# Reshaping a minibinder against a PNPLA domain protein

The target was a PNPLA domain-containing protein from Heterotrichida. Its binding site combined a hydrophobic helical patch, neighbouring loops and the face of another helix.

Target sequence: MWRRIILLFAISGAYALNGNCRVLAIGGGTERGAYEAGAIYGLINNLPAGQAEYDVVTGVGIGAINAMIVASYPQGQESQAAAKLQSFWTSFTAGTLYSDWIGGLVTGLLYESGLFDTSPMKKTIKGLSPATKFPRWIGVGCTDLISGNYVFFNSTGQTLANMQTAIYASASDPGIFPLVKLNNFQLVSGAIKFSVDILDAVNACYQLGYSQQQIIIHSILGAGLKLKTVDAINYKTLQVLMRYFEIAAYDTFMQVLEDAGHDFPLIDMQYTIYPSNGLNHTLYPYDFTPAELIQEFNLGQADALKQIKTSLITE

The starting design was a 65-residue minibinder with two helices: YKKTPEEEEIVRPAIELAFKVLQSLIANAMSLDPGSPDGRVAHGAADAGMKFMMVLLRKFEEERQ

Structure prediction before any mutation:
Amino acid sequence: MWRRIILLFAISGAYALNGNCRVLAIGGGTERGAYEAGAIYGLINNLPAGQAEYDVVTGVGIGAINAMIVASYPQGQESQAAAKLQSFWTSFTAGTLYSDWIGGLVTGLLYESGLFDTSPMKKTIKGLSPATKFPRWIGVGCTDLISGNYVFFNSTGQTLANMQTAIYASASDPGIFPLVKLNNFQLVSGAIKFSVDILDAVNACYQLGYSQQQIIIHSILGAGLKLKTVDAINYKTLQVLMRYFEIAAYDTFMQVLEDAGHDFPLIDMQYTIYPSNGLNHTLYPYDFTPAELIQEFNLGQADALKQIKTSLITE
Amino acid sequence: YKKTPEEEEIVRPAIELAFKVLQSLIANAMSLDPGSPDGRVAHGAADAGMKFMMVLLRKFEEERQ
Repeated sequence: MWRRIILLFAISGAYALNGNCRVLAIGGGTERGAYEAGAIYGLINNLPAGQAEYDVVTGVGIGAINAMIVASYPQGQESQAAAKLQSFWTSFTAGTLYSDWIGGLVTGLLYESGLFDTSPMKKTIKGLSPATKFPRWIGVGCTDLISGNYVFFNSTGQTLANMQTAIYASASDPGIFPLVKLNNFQLVSGAIKFSVDILDAVNACYQLGYSQQQIIIHSILGAGLKLKTVDAINYKTLQVLMRYFEIAAYDTFMQVLEDAGHDFPLIDMQYTIYPSNGLNHTLYPYDFTPAELIQEFNLGQADALKQIKTSLITE
Repeated sequence: YKKTPEEEEIVRPAIELAFKVLQSLIANAMSLDPGSPDGRVAHGAADAGMKFMMVLLRKFEEERQ
């Protein structure tokens, strides 16, 4: 109650007095990492100066790789981070992340902990990360299969090598990609436990000395789709199941955002960007064709620009 | 890589188990409200299981002679 009175009195001067903790929270997108990169590119290139200078970057799943790219550039070098996101994803192939095991499926299914060998991903992460330390705060979320708990790793609490391993683990989708050992953990992607990590971003802002009312959140959700009405009258079994899980994915992403707004009523969830339209995809995930990646990137950029324009109109 | 008939017989029970696990994940997810905390995890697990199964089946077919 007292905070609401003080906040109302200080609203006109709040941004002038102490600045803001700016958060980029990048969710799990599975094979839609280029969409997320496009959205970030759109935010950086279309927001007024300073509004994409993120203090805190969090990532889950493929969002951890995008978070790493952004966090490898210090504040003030957002244009360079955006250019790197674009070049990385436009030159991206499946071989950037994984290859077949020498023994193929027998090895992956029966003798390893994932269908594919992700030694390429490990090399990619090392090549993209900074040489000594992250110049910008980054945290990534994993699931520990031993305990079943969500485990969060951040750049202030980890060595560079452990942070690279945590990013690798966060991007390791369970079953498709192998378990990643870090200390006493056996890790996979945190996306199943926490599709976008706003909670740890808010806590990071507190540790940096900001109060809740100073926190501005830009959320990028590569998974999910803005729901549109469909004609389902002749849907058969598989179409029914696919549509059902599309609806469920939308609801779960919206509920994560609603929970964050409920738990942190003073934060400003300024932009929430997720796919506005279906993407032309092959039937199979993780194929990463150049045409699909370009389409994803362009849609992400367009969705970011649309939200920026809509916000300006309604203000 | 192309798998031998012997490798196919070794892999087949594991594929059958993966399909049964997927059926269980879908059933559990459909029993829960996707907006609830447990429902969000269950629906995420079912979605991941479906994607795993699609990749597994494609790779199994690619390795056939």

Its second helix made most of the contacts, reaching from the target's Asp259, past Pro285, to the patch around Leu105, Leu109, Leu115 and Phe116. All structures and shifts in binding described here were computed, not measured. Each round altered the best binder so far, called the parent sequence.

## Round 1: Tyr1His/Gly44Asn

The interaction made by the Tyr1His/Gly44Asn variant was predicted to gain strength over the starting design. His1 lay against the target's Gly103 and Gly104, as tyrosine had. Where Gly44 had only grazed the target's Ile192, asparagine rested against it and hydrogen-bonded to the backbone of Ala191 and Ile192. An amide suits exposed backbone, making Asn44 the likelier contributor, though it was not tested alone. Both changes were kept.

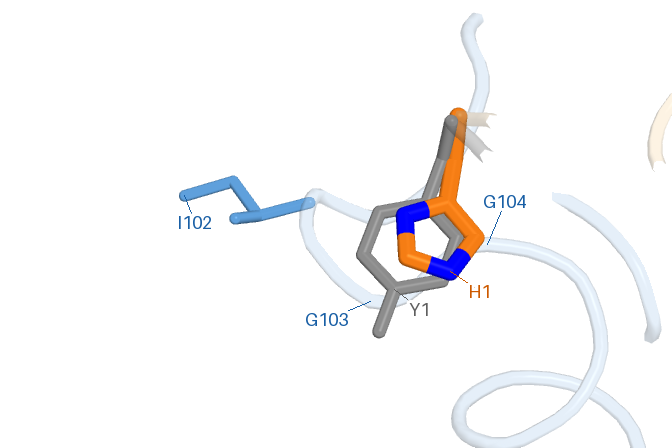
Tyr1His beside the target's Ile102, Gly103 and Gly104, with the old side chain gray, the new one orange and target residues blue. In every panel, a dashed line is a polar contact in that particular model; some don't hold up in repeat predictions, and the text doesn't count them.

## Round 2: Ile10Ala/Asp47Met/Ala48Ser

Predicted binding after Ile10Ala/Asp47Met/Ala48Ser was better than that of the parent sequence. Met47 settled against the target's Phe245, which aspartate had hardly reached, and a nonpolar chain plausibly suited that ring better than a carboxylate. Ala10 stayed at the fringe of the target's Leu110, while Ser48 came just within reach of Pro174. All three were carried forward, their separate effects unknown.

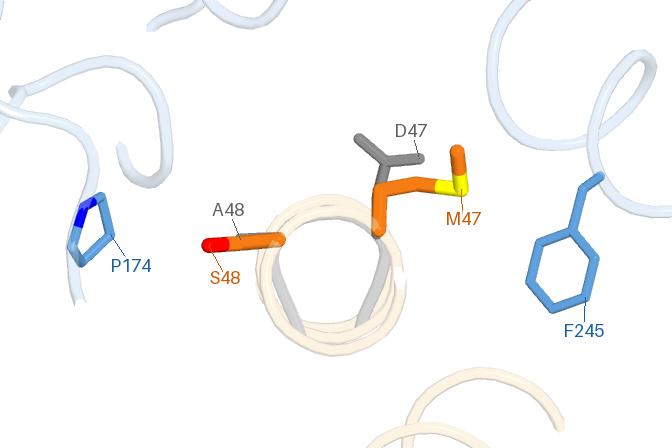
Asp47Met and Ala48Ser with the target's Pro174 and Phe245.

## Round 3: Val41Trp/Leu56Val

The Val41Trp/Leu56Val variant was predicted to bind less avidly than the parent sequence. Trp41 gained contact with the target's Ile192 and Lys193. However, the binder's Leu56 had spanned the target's Leu105, Leu109 and Leu115, and the shorter valine reached only Leu115. Poorer filling of this patch may have outweighed anything the tryptophan added. Neither change was kept.

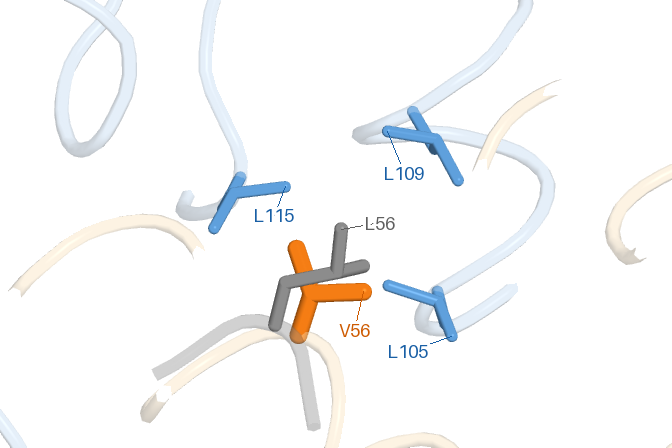
Leu56Val with the target's Leu105, Leu109 and Leu115.

## Round 4: Leu17Glu

Our model suggested that Leu17Glu enhanced recognition of the target. Neither side chain made a lasting contact with it. Elsewhere, the binder's Lys51 and Met54 gained contact with the target's Pro285, while its Arg58 lost a backbone hydrogen bond to Tyr284. These indirect shifts did not clearly explain the gain. Glu17 joined the parent sequence.

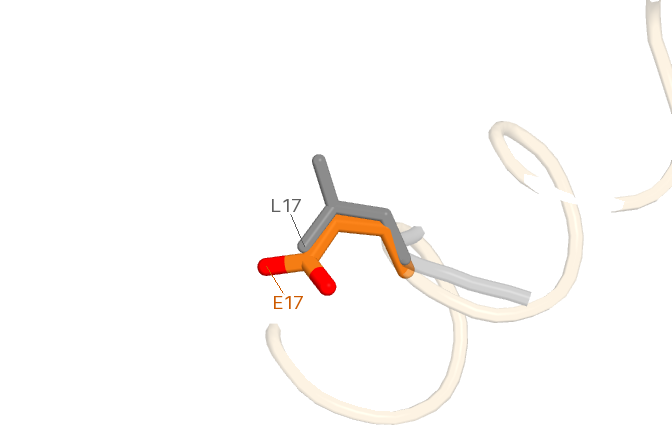
Leu17Glu, with no target residue near enough to draw.

## Round 5: Val11Phe/Val41Thr/Lys59Ile

The Val11Phe/Val41Thr/Lys59Ile variant was expected to lose a great deal of affinity. Ile59 retained nonpolar contact with the target's Leu105 and Phe116 and added Tyr284, but could not replace the lysine's salt bridge to Asp100. Phe11 traded the target's Val106 and Leu110 for Leu105, and Thr41 drew back from Ile192. The binder's Lys51 also lost its salt bridge to the target's Glu31. Both broken charge pairs were plausible causes, as was the bulkier residue at 11. The variant was dropped.

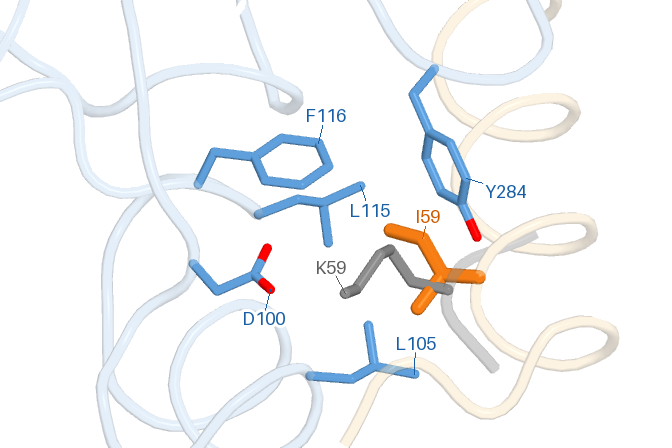
Lys59Ile with the target's Asp100, Leu105, Leu115, Phe116 and Tyr284.

## Round 6: Arg40Val

The modelled interaction of the Arg40Val variant kept roughly the strength of the parent sequence. Valine gave up the salt bridge to the target's Asp259 and exchanged Val256 for Gln255, while still touching Thr252. That charge pair apparently contributed little on balance, as is common when solvent competes for the charges. Arg40 stayed.

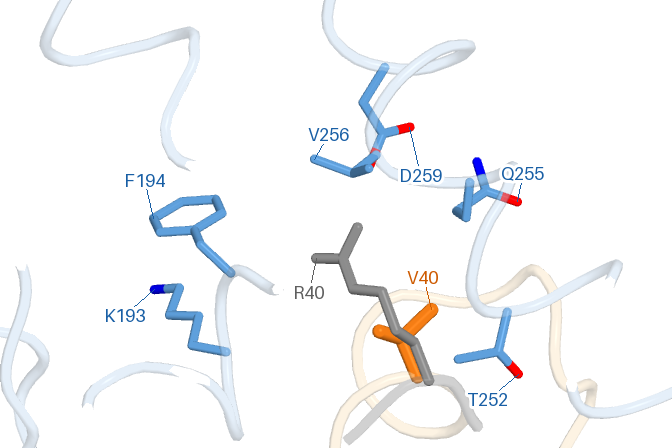
Arg40Val with the target's Thr252, Gln255, Val256 and Asp259.

## Round 7: Glu7Asn/Val55Thr/Phe60Met

Computed binding after Glu7Asn/Val55Thr/Phe60Met was worse than that of the parent sequence. Asn7 and Met60 preserved contact with the target's Val106 and Leu105, respectively. Thr55 still met Leu115, Phe116 and Ile176 but lost Pro285 and Tyr286, and its hydroxyl was probably a poor match for this nonpolar pocket. The binder's His1 also left the target's glycines, so the cause remained uncertain. None of the changes was retained.

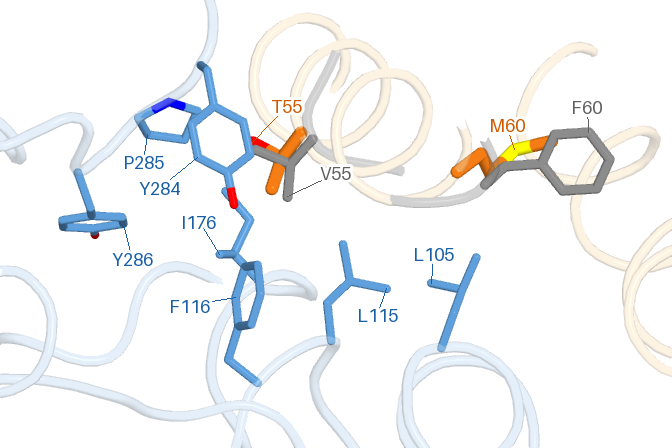
Val55Thr and Phe60Met with the target's Leu105, Leu115, Phe116, Ile176 and Pro285.

## Round 8: Leu56Arg/Arg58Val

The Leu56Arg/Arg58Val variant was predicted to bind far less avidly than the parent sequence. It could not be placed reliably, so only the old contacts offered clues. Arg56 would have put a charge among three target leucines, while Val58 removed the side chain that had leaned on the target's Tyr284 and paired with Asp287. Either could have been costly, and both were discarded.

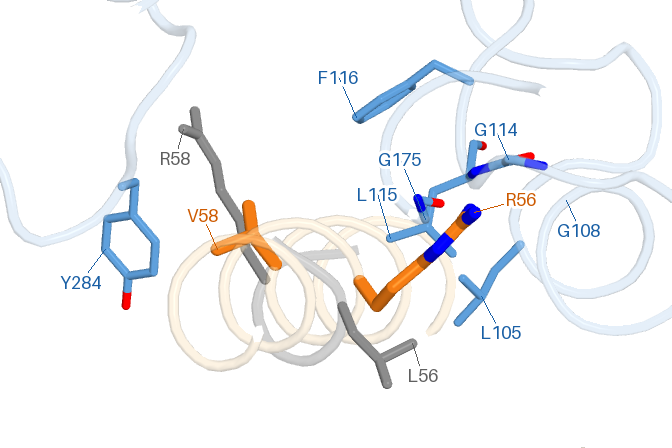
Leu56Arg and Arg58Val, laid onto the earlier design's pose, with the target's Leu105, Leu115, Phe116 and Tyr284.

## Round 9: Ile26Asp/Leu56His

Our model suggested that Ile26Asp/Leu56His severely hindered recognition, and again no dependable binding arrangement emerged. The parent's Ile26 had no persistent target contact, although aspartate could have destabilized its helix. His56 offered a polar ring to the target's leucine patch. Every replacement of Leu56 had now accompanied a loss, pointing to a need for both reach and hydrophobicity, though none was tested alone. The parent sequence stood.

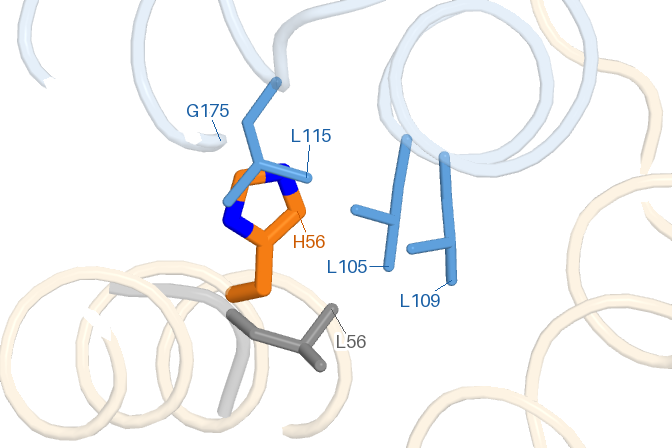
Leu56His, laid onto the earlier design's pose, with the target's Leu105, Leu109, Leu115 and Gly175.

## Round 10: Phe52His/Glu63His

The Phe52His/Glu63His variant was expected to lose much of its affinity, and its position on the target was uncertain. The binder's Phe52 had nestled against the target's Leu115, Gly175 and Ile176, while its Glu63 had hydrogen-bonded to the backbone of Leu105. Histidine was probably too polar for the first role and may have lacked the geometry for the second. Both changes were set aside.

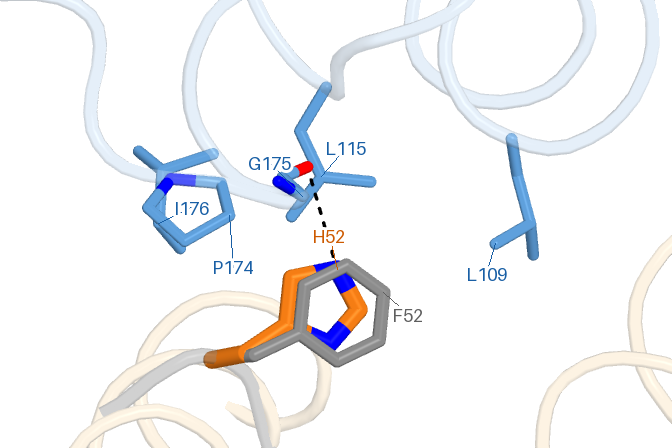
Phe52His with the target's Leu109, Leu115, Pro174, Gly175 and Ile176.

## Round 11: His1Arg/Val41Thr

The interaction made by the His1Arg/Val41Thr variant was predicted to stay about as strong as that of the parent sequence. Arg1 preserved the hydrogen bond that histidine now made to the backbone of the target's Gly103, although it lost Gly104. Thr41 touched the target's Ile192 as valine had, suggesting that it was not the main problem in round 5. Neither change was adopted.

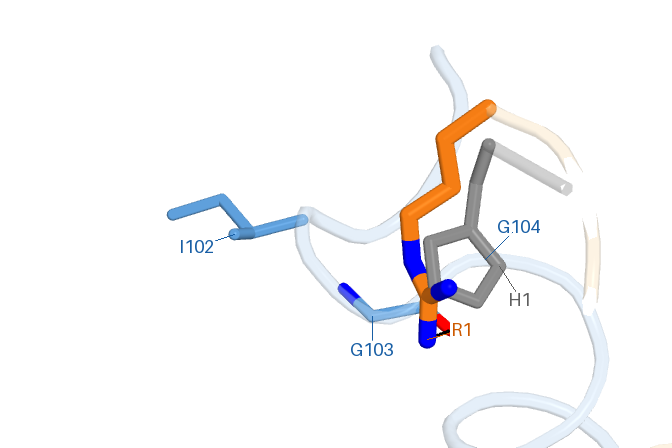
His1Arg with the target's Ile102, Gly103 and Gly104.

## Round 12: Lys20Arg/Met30Gln

Modelled binding after Lys20Arg/Met30Gln was on par with that of the parent sequence. Position 20 stayed clear of the target, and Gln30 gave up only a glancing contact with the target's Tyr244. Both positions seemed too peripheral for these changes to matter, and the parent sequence was retained.

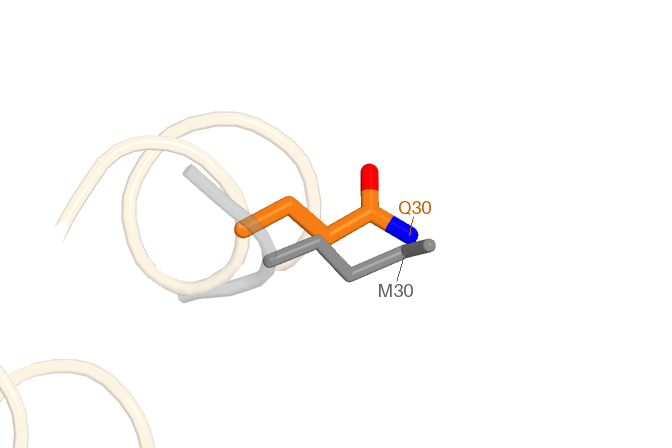
Met30Gln, with the old binder laid onto the new pose and no target residue near enough to draw.

## Round 13: Glu7Met/Val55Trp

The Glu7Met/Val55Trp variant was predicted to bind less avidly than the parent sequence. Met7 still touched the target's Val106. Trp55 reached Tyr284 and Asp287 and hydrogen-bonded to the backbone of Pro285, but left Leu115 and Tyr286, suggesting that the pocket preferred a compact side chain. As in round 7, however, Glu7 was also replaced and the binder's His1 lost its contacts, so position 55 could not be singled out. The variant was not kept.

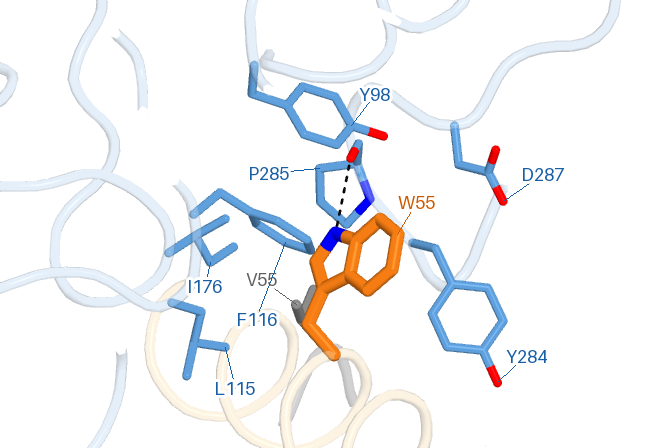
Val55Trp with the target's Leu115, Phe116, Ile176, Tyr284, Pro285 and Asp287.

## Round 14: Ala10Val/Met54Leu

Our model suggested that Ala10Val/Met54Leu left recognition essentially unchanged. Val10 made fuller contact with the target's Leu110, while the binder's Val11 lost Leu109 and Leu110. Leu54 gave up methionine's contacts with the target's Leu283 and Pro285, but the binder's Arg58 picked up Leu283. Neighbours may simply have traded roles, and neither change was carried forward.

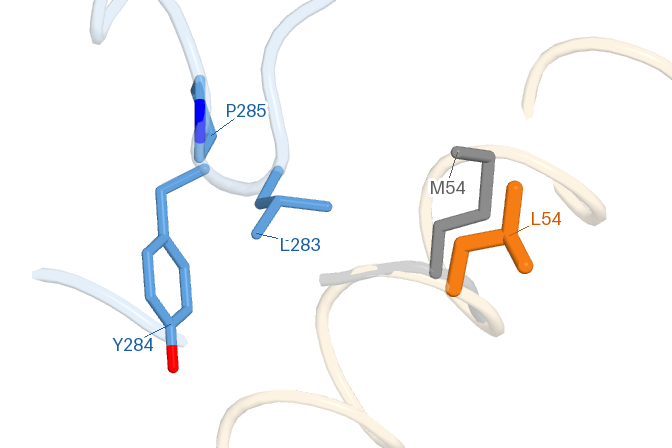
Met54Leu with the target's Leu283, Tyr284 and Pro285.

## Round 15: Lys3Leu/Lys51Arg

The Lys3Leu/Lys51Arg variant was expected to gain affinity over the parent sequence. Arg51 gave up lysine's contacts with the target's Ile176 and Pro285, but kept the Glu31 salt bridge and added hydrogen bonds to the Thr282 side chain and the backbone of Thr282 and Tyr284. A guanidinium group can serve several acceptors at once, which probably helped. Leu3 only brushed the target's Val106, though a contribution could not be excluded. Both changes were kept.

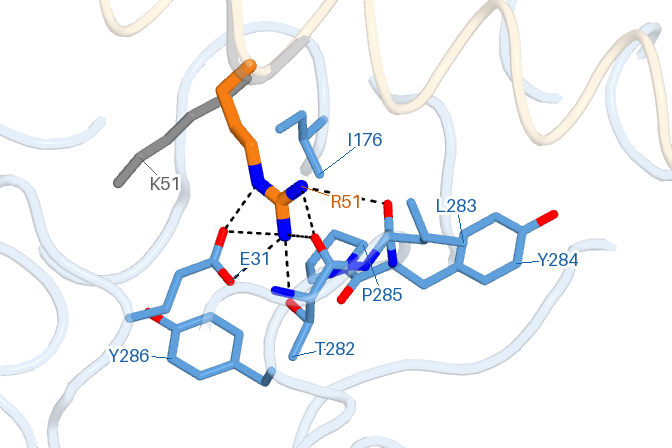
Lys51Arg with the target's Glu31, Ile176, Thr282, Tyr284 and Pro285.

## What the predictions favor

The best design came from round 15 and carried Tyr1His/Lys3Leu/Ile10Ala/Leu17Glu/Gly44Asn/Asp47Met/Ala48Ser/Lys51Arg. Its interface was modelled with confidence, and its predicted binding was far better than at the start.

Final sequence: HKLTPEEEEAVRPAIEEAFKVLQSLIANAMSLDPGSPDGRVAHNAAMSGMRFMMVLLRKFEEERQ

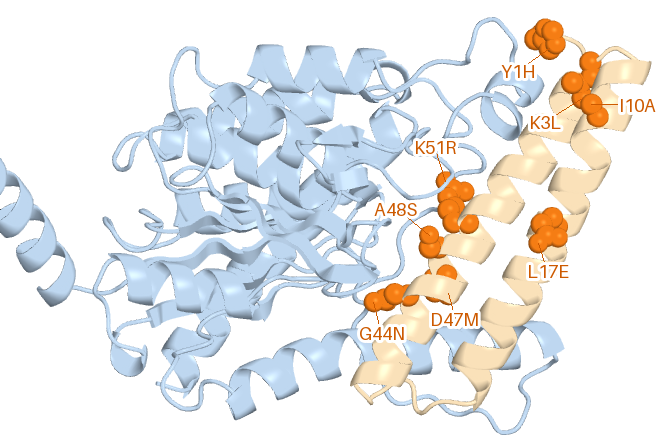
The final complex, with the target pale blue, the binder pale orange and side chains that differ from the start as orange spheres.

The predictions favored a hydrophobic centre on the binder's second helix: aromatic Phe52 against the target's Gly175 and Ile176, compact Val55 beside Phe116 and Pro285, and Leu56 spanning Leu105, Leu109 and Leu115. The binder's Val11 and Phe60 flanked this centre.

Around it, they favored well-placed polar groups. The binder's Arg51 and Lys59 paired with the target's Glu31 and Asp100, while its His1, Asn44, Arg58 and Glu63 hydrogen-bonded to the target backbone. Binder positions 20, 30, 40 and 54 appeared more tolerant.

Most changes came in groups, so these assignments remained inferences. The predictions argued chiefly against polar or charged residues at 52, 55 and 56, against shortening 56 or enlarging 11 or 55, and against removing the positive charge at 59.